Q: Which surface of the target does this nanobody cover? The target is a Bacillaceae peptidoglycan hydrolase-like protein with a peptidoglycan-binding domain.

Target sequence, possibly just one domain: MILRHGDRGKNVEQLQEDLLTLGENLPNYGADGHFGDETEAAVRSFQSRHNLHVDGVVGPETFGQIERLLAADEELYRVQVGAFSTRENAETIEEQLKNDGYDTYIVKG

Starting nanobody: QVQLVESGGALVQPGGSLRLSCAASGFTVSDKYMRWYRQAPGKEREWVAGMSADGDYKSYEDSVKGRFTISRDDARNTVYLQMNSLKPEDTAVYYCNVFVDRRYWGQGTQVTVSS

Modelled complex:
Amino acid sequence: MILRHGDRGKNVEQLQEDLLTLGENLPNYGADGHFGDETEAAVRSFQSRHNLHVDGVVGPETFGQIERLLAADEELYRVQVGAFSTRENAETIEEQLKNDGYDTYIVKG
Amino acid sequence: QVQLVESGGALVQPGGSLRLSCAASGFTVSDKYMRWYRQAPGKEREWVAGMSADGDYKSYEDSVKGRFTISRDDARNTVYLQMNSLKPEDTAVYYCNVFVDRRYWGQGTQVTVSS
């Protein structure tokens, strides 16, 4: 299976969920099932971070790396440290926590 | 509540076959990409097989390709792993996995391949 810019559906949504799990960013659209510019950028970032061929296309090599990394993923107890009315305020706290050595992300709810 | 329950693991001789089951509740298996993983003693957990939501795409780790088959029964909301030509290196606890609102793992089922 190959997924690329322009693809749509549940397989794209699952890819997007996997990328979010593995620390990539989909800040504008999230896991919406549409392989657009945002998803391609996340794929290229993933490929670069893992020394894969950087082409923005999810083929067997990229899927294999995703599957390998998901195998090491463990159940986590998550702590929400705040809820803010502006993204800027949330990003300020996120930066503090990252500087203190925590992995963090922001959820718009 | 999302729950995954694996079953079907057993002690089997090399060359034998087993079918594992992953009974799911709290979501519909045909809506999700379903995956099997395994973990041998003292080793990292590794991916084994996956199946797309529409069922059109199935993928396998190279060492099991041609021997293992992922499938599902939508009426029973259950995913299967048919394992043929089993080898001692297939000895592991086998887990199924899904992402719904977060990633969920089952408790696992032990497969032991030994003469």

A: Mostly a helical face, spanning target K10 to T21 and F63 to E74, with M1 on a neighbouring loop. Every structure and outcome here is a computational prediction, not a measurement. Numbering runs sequentially along each chain, without an antibody scheme.

In the binder's CDR1, D31 forms a salt bridge with target K10, Y33 rests on target Q14, and R35 pairs with target D18 and E67. CDR2 covers target M1 and K10, while CDR3 reaches target E17, D18, T21 and L70. Framework residues Y37, R45 and W47 meet the target around E67 and A71.

Q: What does F99->Y do in the binder's CDR3?

A: It is predicted to be neutral. Either ring lies against target E17, and the added hydroxyl gains no contact. The starting design stays.

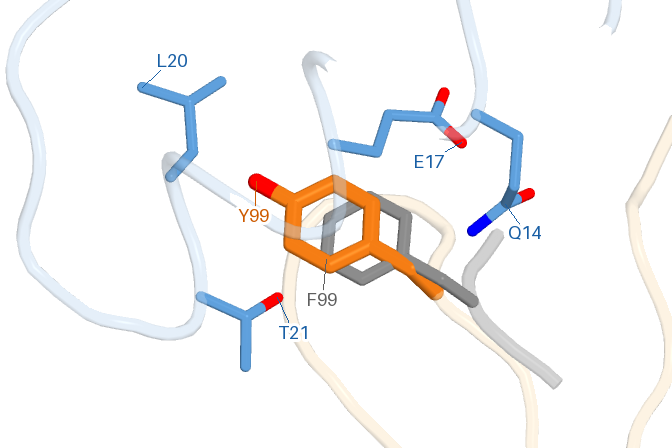
F99->Y, with the old side chain gray, the new one orange, and target Q14, E17, L20 and T21 blue. Here and below, any dashes link polar atoms that lie close in one sampled model; a bond that most other predictions lack is treated as absent in the text.

Q: What about Y33->L/D54->N/V100->P?

A: This mutant is predicted to be deleterious. Beforehand, binder Y33 sits on target Q14, while D54 and V100 only graze target N11 and E17, respectively. The mutant cannot be placed reliably, so its contacts are unknown, and no single swap can be blamed.

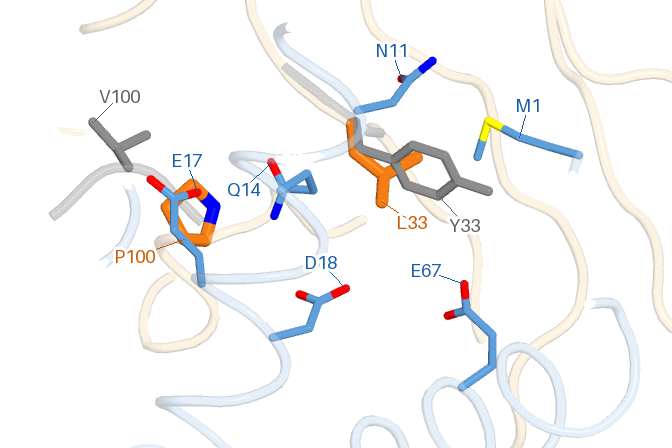
Y33->L and V100->P overlaid on the earlier pose, near target N11, Q14, E17 and D18.

Q: And S52->K, in CDR2?

A: The prediction is deleterious. Binder S52 just brushes target N11, and with lysine no dependable binding arrangement emerges. A long, charged side chain may be hard to accommodate there.

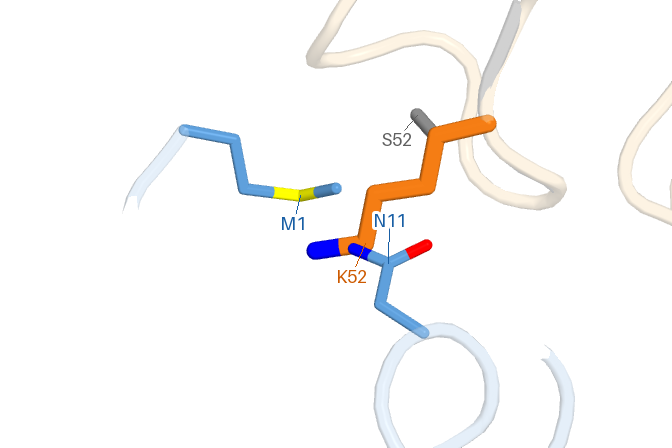
S52->K overlaid on the earlier pose, beside target M1 and N11.

Q: How does R35->Y fare?

A: It is predicted to be deleterious. Binder R35 makes salt bridges to target D18 and E67, which an uncharged tyrosine cannot replace. That is a plausible cause, although the mutant's placement is uncertain.

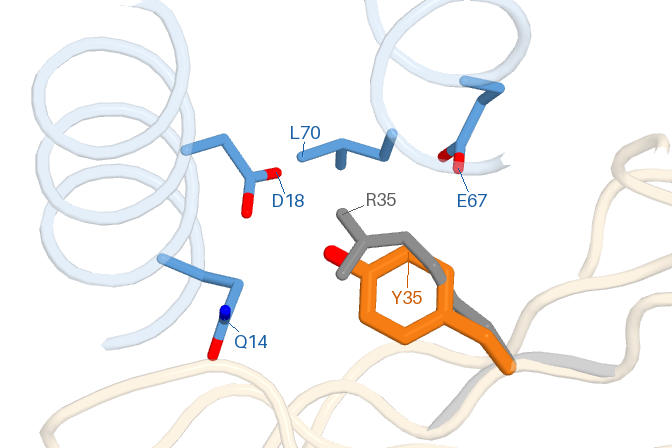
R35->Y overlaid on the earlier pose, among target Q14, D18, E67 and L70.

Q: What happens with D54->Q/F99->T/R103->N?

A: Together these swaps are predicted to be beneficial, and the mutant becomes the best design so far. Where binder F99 leans only on target E17, T99 fits against E17, D18 and T21, with a hydrogen bond to D18 and a backbone hydrogen bond to Q14. Binder N103 gives up the arginine's salt bridge to target D18 and hydrogen bond to T21, bonding instead to the backbone of L70. Binder Q54 remains peripheral.

Elsewhere, binder Y33 gains contact with target M1 and a backbone hydrogen bond to Q14, and binder Y37 trades contact with target L70 for a bond to the E67 backbone. The smaller CDR3 residues may let the binder settle closer, but their contributions cannot be separated.

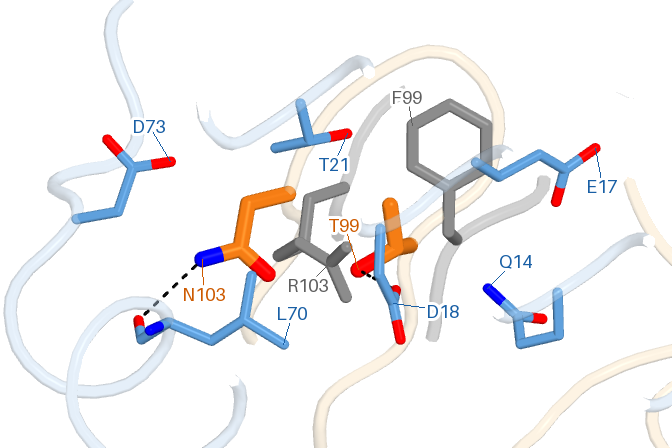
F99->T and R103->N with target Q14, E17, D18, T21, L70 and D73.

Q: On that background, what does S52->A do?

A: It is predicted to be beneficial and is carried forward. Serine and alanine both touch target M1 here, and binder D56 loses a hydrogen bond to target N11, so the contacts do not explain the gain. Perhaps a small nonpolar group suits the neighbouring methionine.

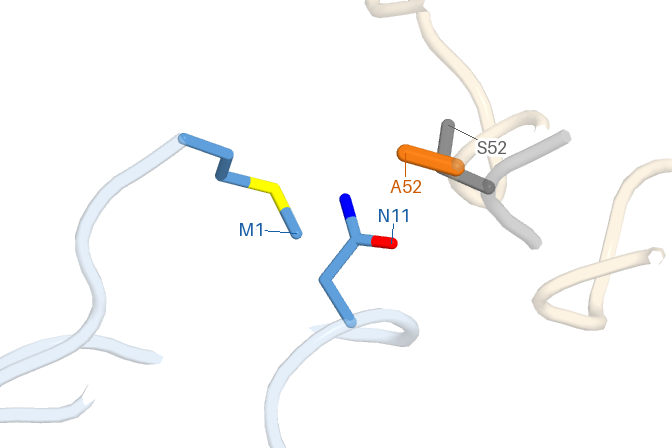
S52->A beside target M1 and N11.

Q: What about T99->H?

A: A strongly deleterious effect is predicted. Binder T99 nestles against target E17, D18 and T21, whereas the histidine mutant has no trustworthy placement. The ring may be unable to reproduce threonine's close fit and hydrogen bond to D18.

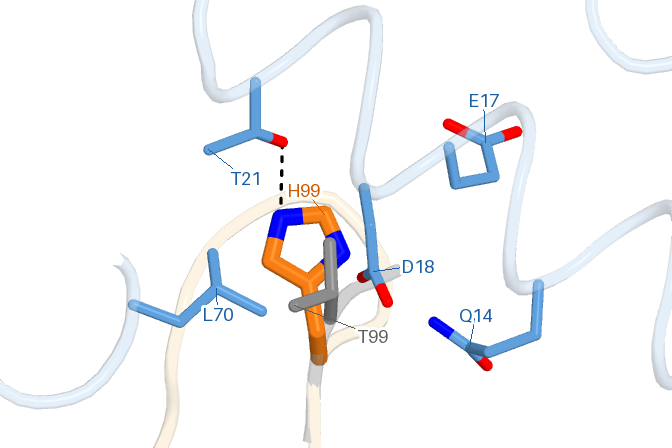
T99->H with target Q14, E17, D18, T21 and L70.

Q: And K32->H/A53->P/Y57->G?

A: This combination is predicted to be strongly deleterious. Binder H32 hydrogen-bonds to target Q14 but lacks the lysine's salt bridge to E17. Binder P53 touches target K10 and N11 but loses alanine's backbone hydrogen bond to N11, consistent with proline having no amide hydrogen. Binder G57 gives up the tyrosine's packing and hydrogen bond with target M1. Binder A52 also leaves M1, and W47 loses its bond to target E67. Any of these losses could contribute.

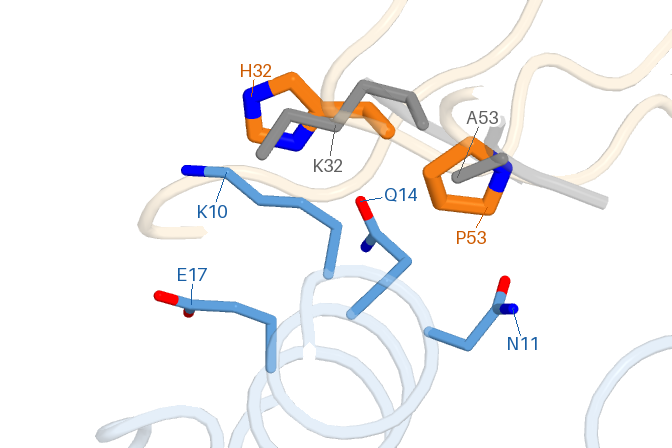
K32->H and A53->P with target K10, N11, Q14 and E17.

Q: How does K32->D/Y33->S/V100->I compare?

A: It is predicted to be strongly deleterious. No reliable complex emerges, so any explanation rests on the old contacts. Aspartate puts a negative charge where binder K32 pairs with target E17, and serine removes the ring lying on target M1 and Q14. Binder V100 hardly reaches the target, though its swap cannot be cleared.

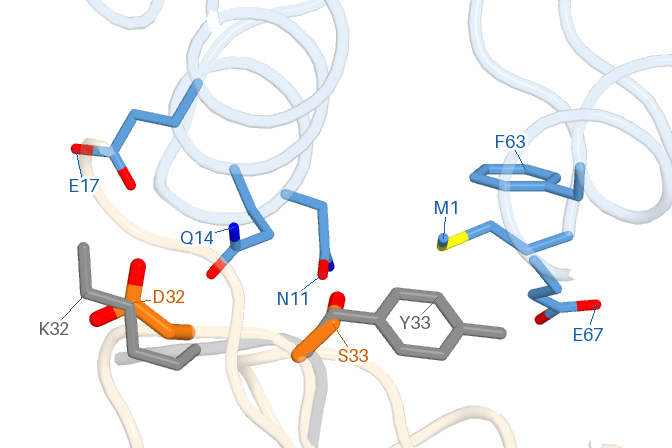
K32->D and Y33->S overlaid on the earlier pose, near target M1, Q14, E17 and F63.

Q: What does V100->Y do alone?

A: The swap is predicted to be deleterious. Both side chains only skim target E17, so the contacts offer no explanation.

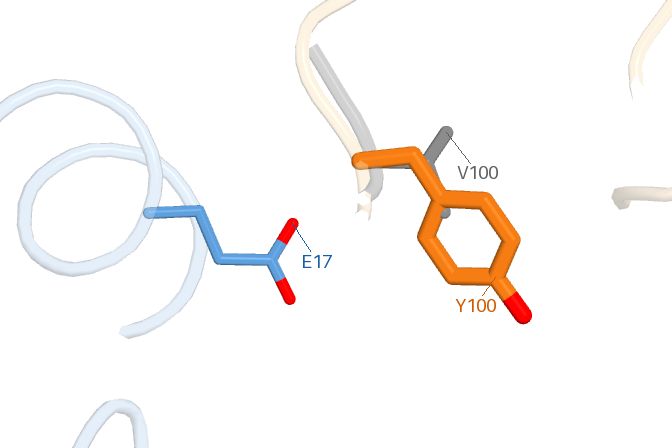
V100->Y beside target E17.

Q: What about Y33->W/A52->N/N103->Q?

A: The net prediction is neutral, so the best design so far is unchanged. Binder W33 adds contact with target N11 and F63, N52 exchanges packing against target M1 for a hydrogen bond to N11, and Q103 adds packing against target T21 and L70. Meanwhile, binder A53 loses its backbone bond to target N11, D31 stops packing against target K10, and Y37 shifts its packing from target E67 to L70. Gains and losses may cancel.

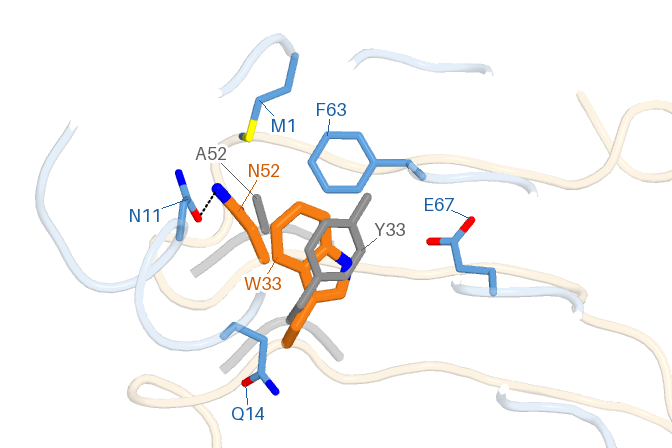
Y33->W and A52->N with target M1, N11, Q14, F63 and E67.

Q: And A53->G?

A: That is predicted to be deleterious. Binder A53 rests on target K10 and makes a backbone hydrogen bond to N11, and glycine keeps neither. Binder Q54 picks up a backbone bond to target N11, apparently too little to offset the missing methyl group or a looser loop.

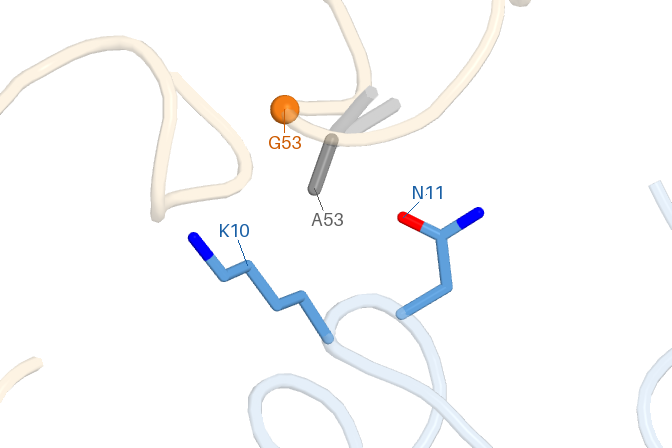
A53->G beside target K10 and N11.

Q: How does T99->K fare?

A: It is predicted to be strongly deleterious. Lysine might seem to suit the acidic target E17 and D18, yet the mutant finds no convincing position. As with histidine, the likely lesson is that this site prefers threonine's compact shape and short hydrogen-bonding reach.

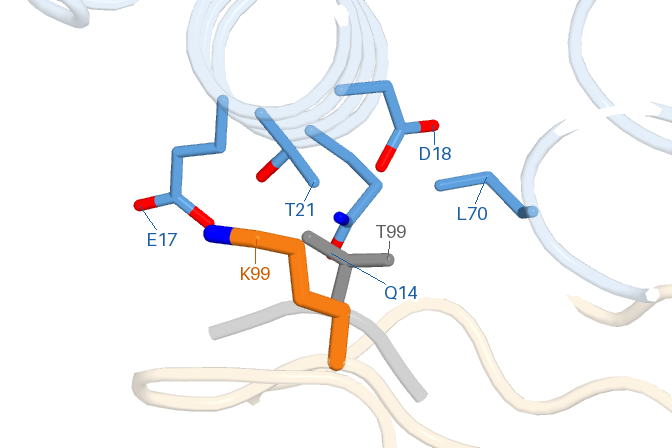
T99->K with target Q14, E17, D18, T21 and L70.

Q: What does D31->Q do in CDR1?

A: The predicted effect is strongly deleterious. Binder D31 lies against target K10 and forms a salt bridge with it, while glutamine only grazes K10 and Q14. Either the lost charge or the extra length could matter.

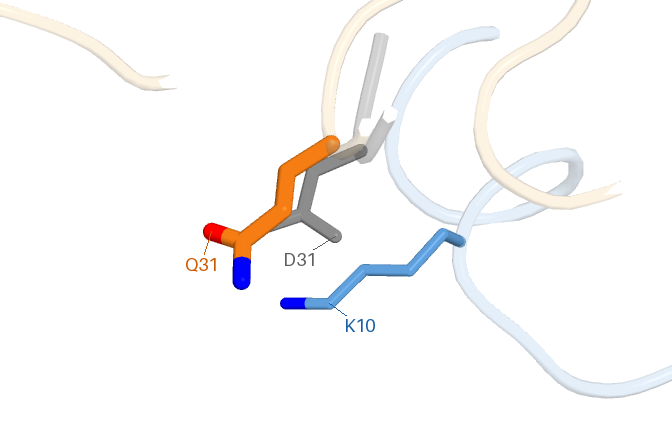
D31->Q beside target K10.

Q: And D31->S?

A: This too is predicted to be strongly deleterious. Serine scarcely reaches target K10 and Q14, and binder W47 loses its hydrogen bond to target E67. Since both a shorter and a longer uncharged residue fare poorly, the negative charge is probably what counts.

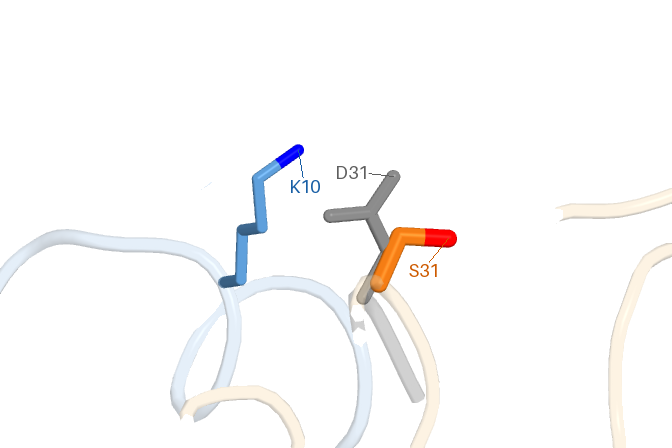
D31->S beside target K10.

Q: What happens with Y33->W by itself?

A: It is predicted to be beneficial and is kept. Tryptophan retains the tyrosine's contacts with target M1 and Q14, extends to target L3, N11, L15, D18 and F63, and hydrogen-bonds to N11. The larger ring seems to fill a partly hydrophobic patch, outweighing the loss of binder W47's hydrogen bond to target E67. This suggests that A52->N, N103->Q or both mask its benefit in the earlier triple mutant.

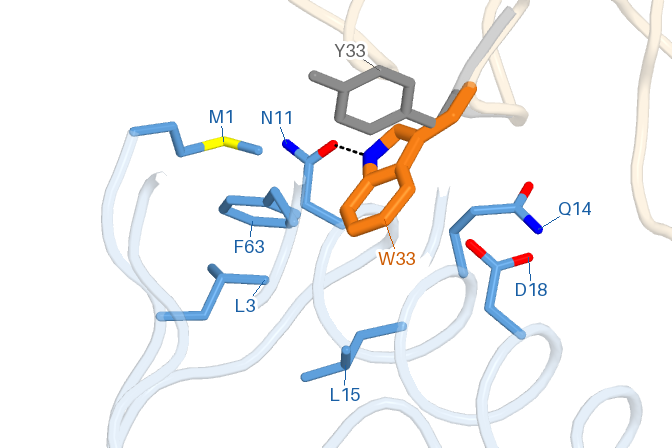
Y33->W among target M1, L3, N11, Q14, L15, D18 and F63.

Q: What about K32->D/Y57->N/V100->I?

A: This mutant is predicted to be strongly deleterious. It reverses the binder charge paired with target E17 and removes the tyrosine that holds target M1, while the valine it replaces makes little contact. The new contacts cannot be modelled with confidence. Both mutants containing K32->D also carry V100->I and another swap, so charge repulsion remains an inference.

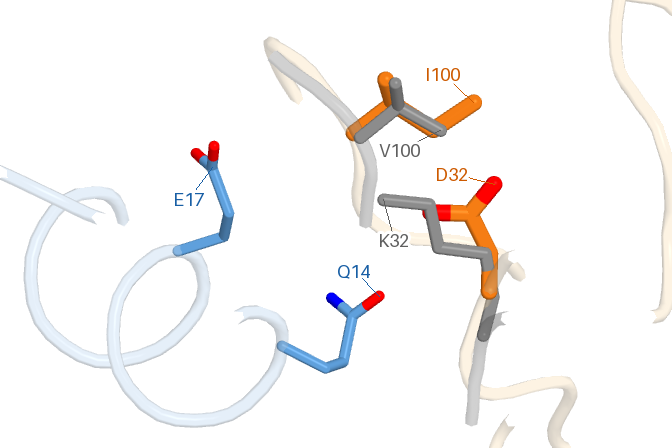
K32->D and V100->I with target Q14 and E17.

Q: Which design comes out best overall?

A: The one carrying Y33->W/S52->A/D54->Q/F99->T/R103->N. Relative to the start, this set is predicted to be strongly beneficial, and the interface is modelled with confidence.

Its sequence: QVQLVESGGALVQPGGSLRLSCAASGFTVSDKWMRWYRQAPGKEREWVAGMAAQGDYKSYEDSVKGRFTISRDDARNTVYLQMNSLKPEDTAVYYCNVTVDRNYWGQGTQVTVSS

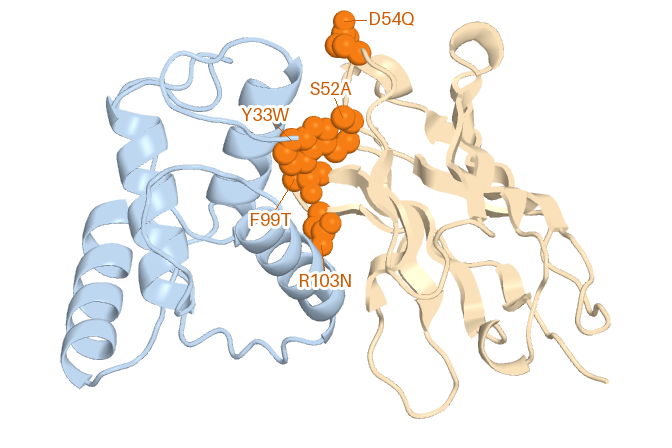
The whole final complex, with the target pale blue, the binder pale orange, and side chains that differ from the start as orange spheres.

Q: What does this target want from a binder?

A: The predictions favor tryptophan at binder position 33, reaching target M1, L3, L15 and F63, with complementary charges around it: binder D31 near target K10, K32 against target E17, and R35 between target D18 and E67. Single swaps support D31 and R35, although D31 keeps only its packing against K10 in the final complex. The case for K32, and for binder Y57 on target M1, rests on contacts and combined swaps.

They also favor compact residues at close approaches: alanine at binder positions 52 and 53, and threonine at 99, bonded to target D18. Binder Q54 and N103 arrive together with T99, so their separate value is unknown.

The swaps to avoid, according to the predictions, are those that remove the charge at binder positions 31 or 35, or that put lysine at 52, glycine at 53, histidine or lysine at 99, or tyrosine at 100.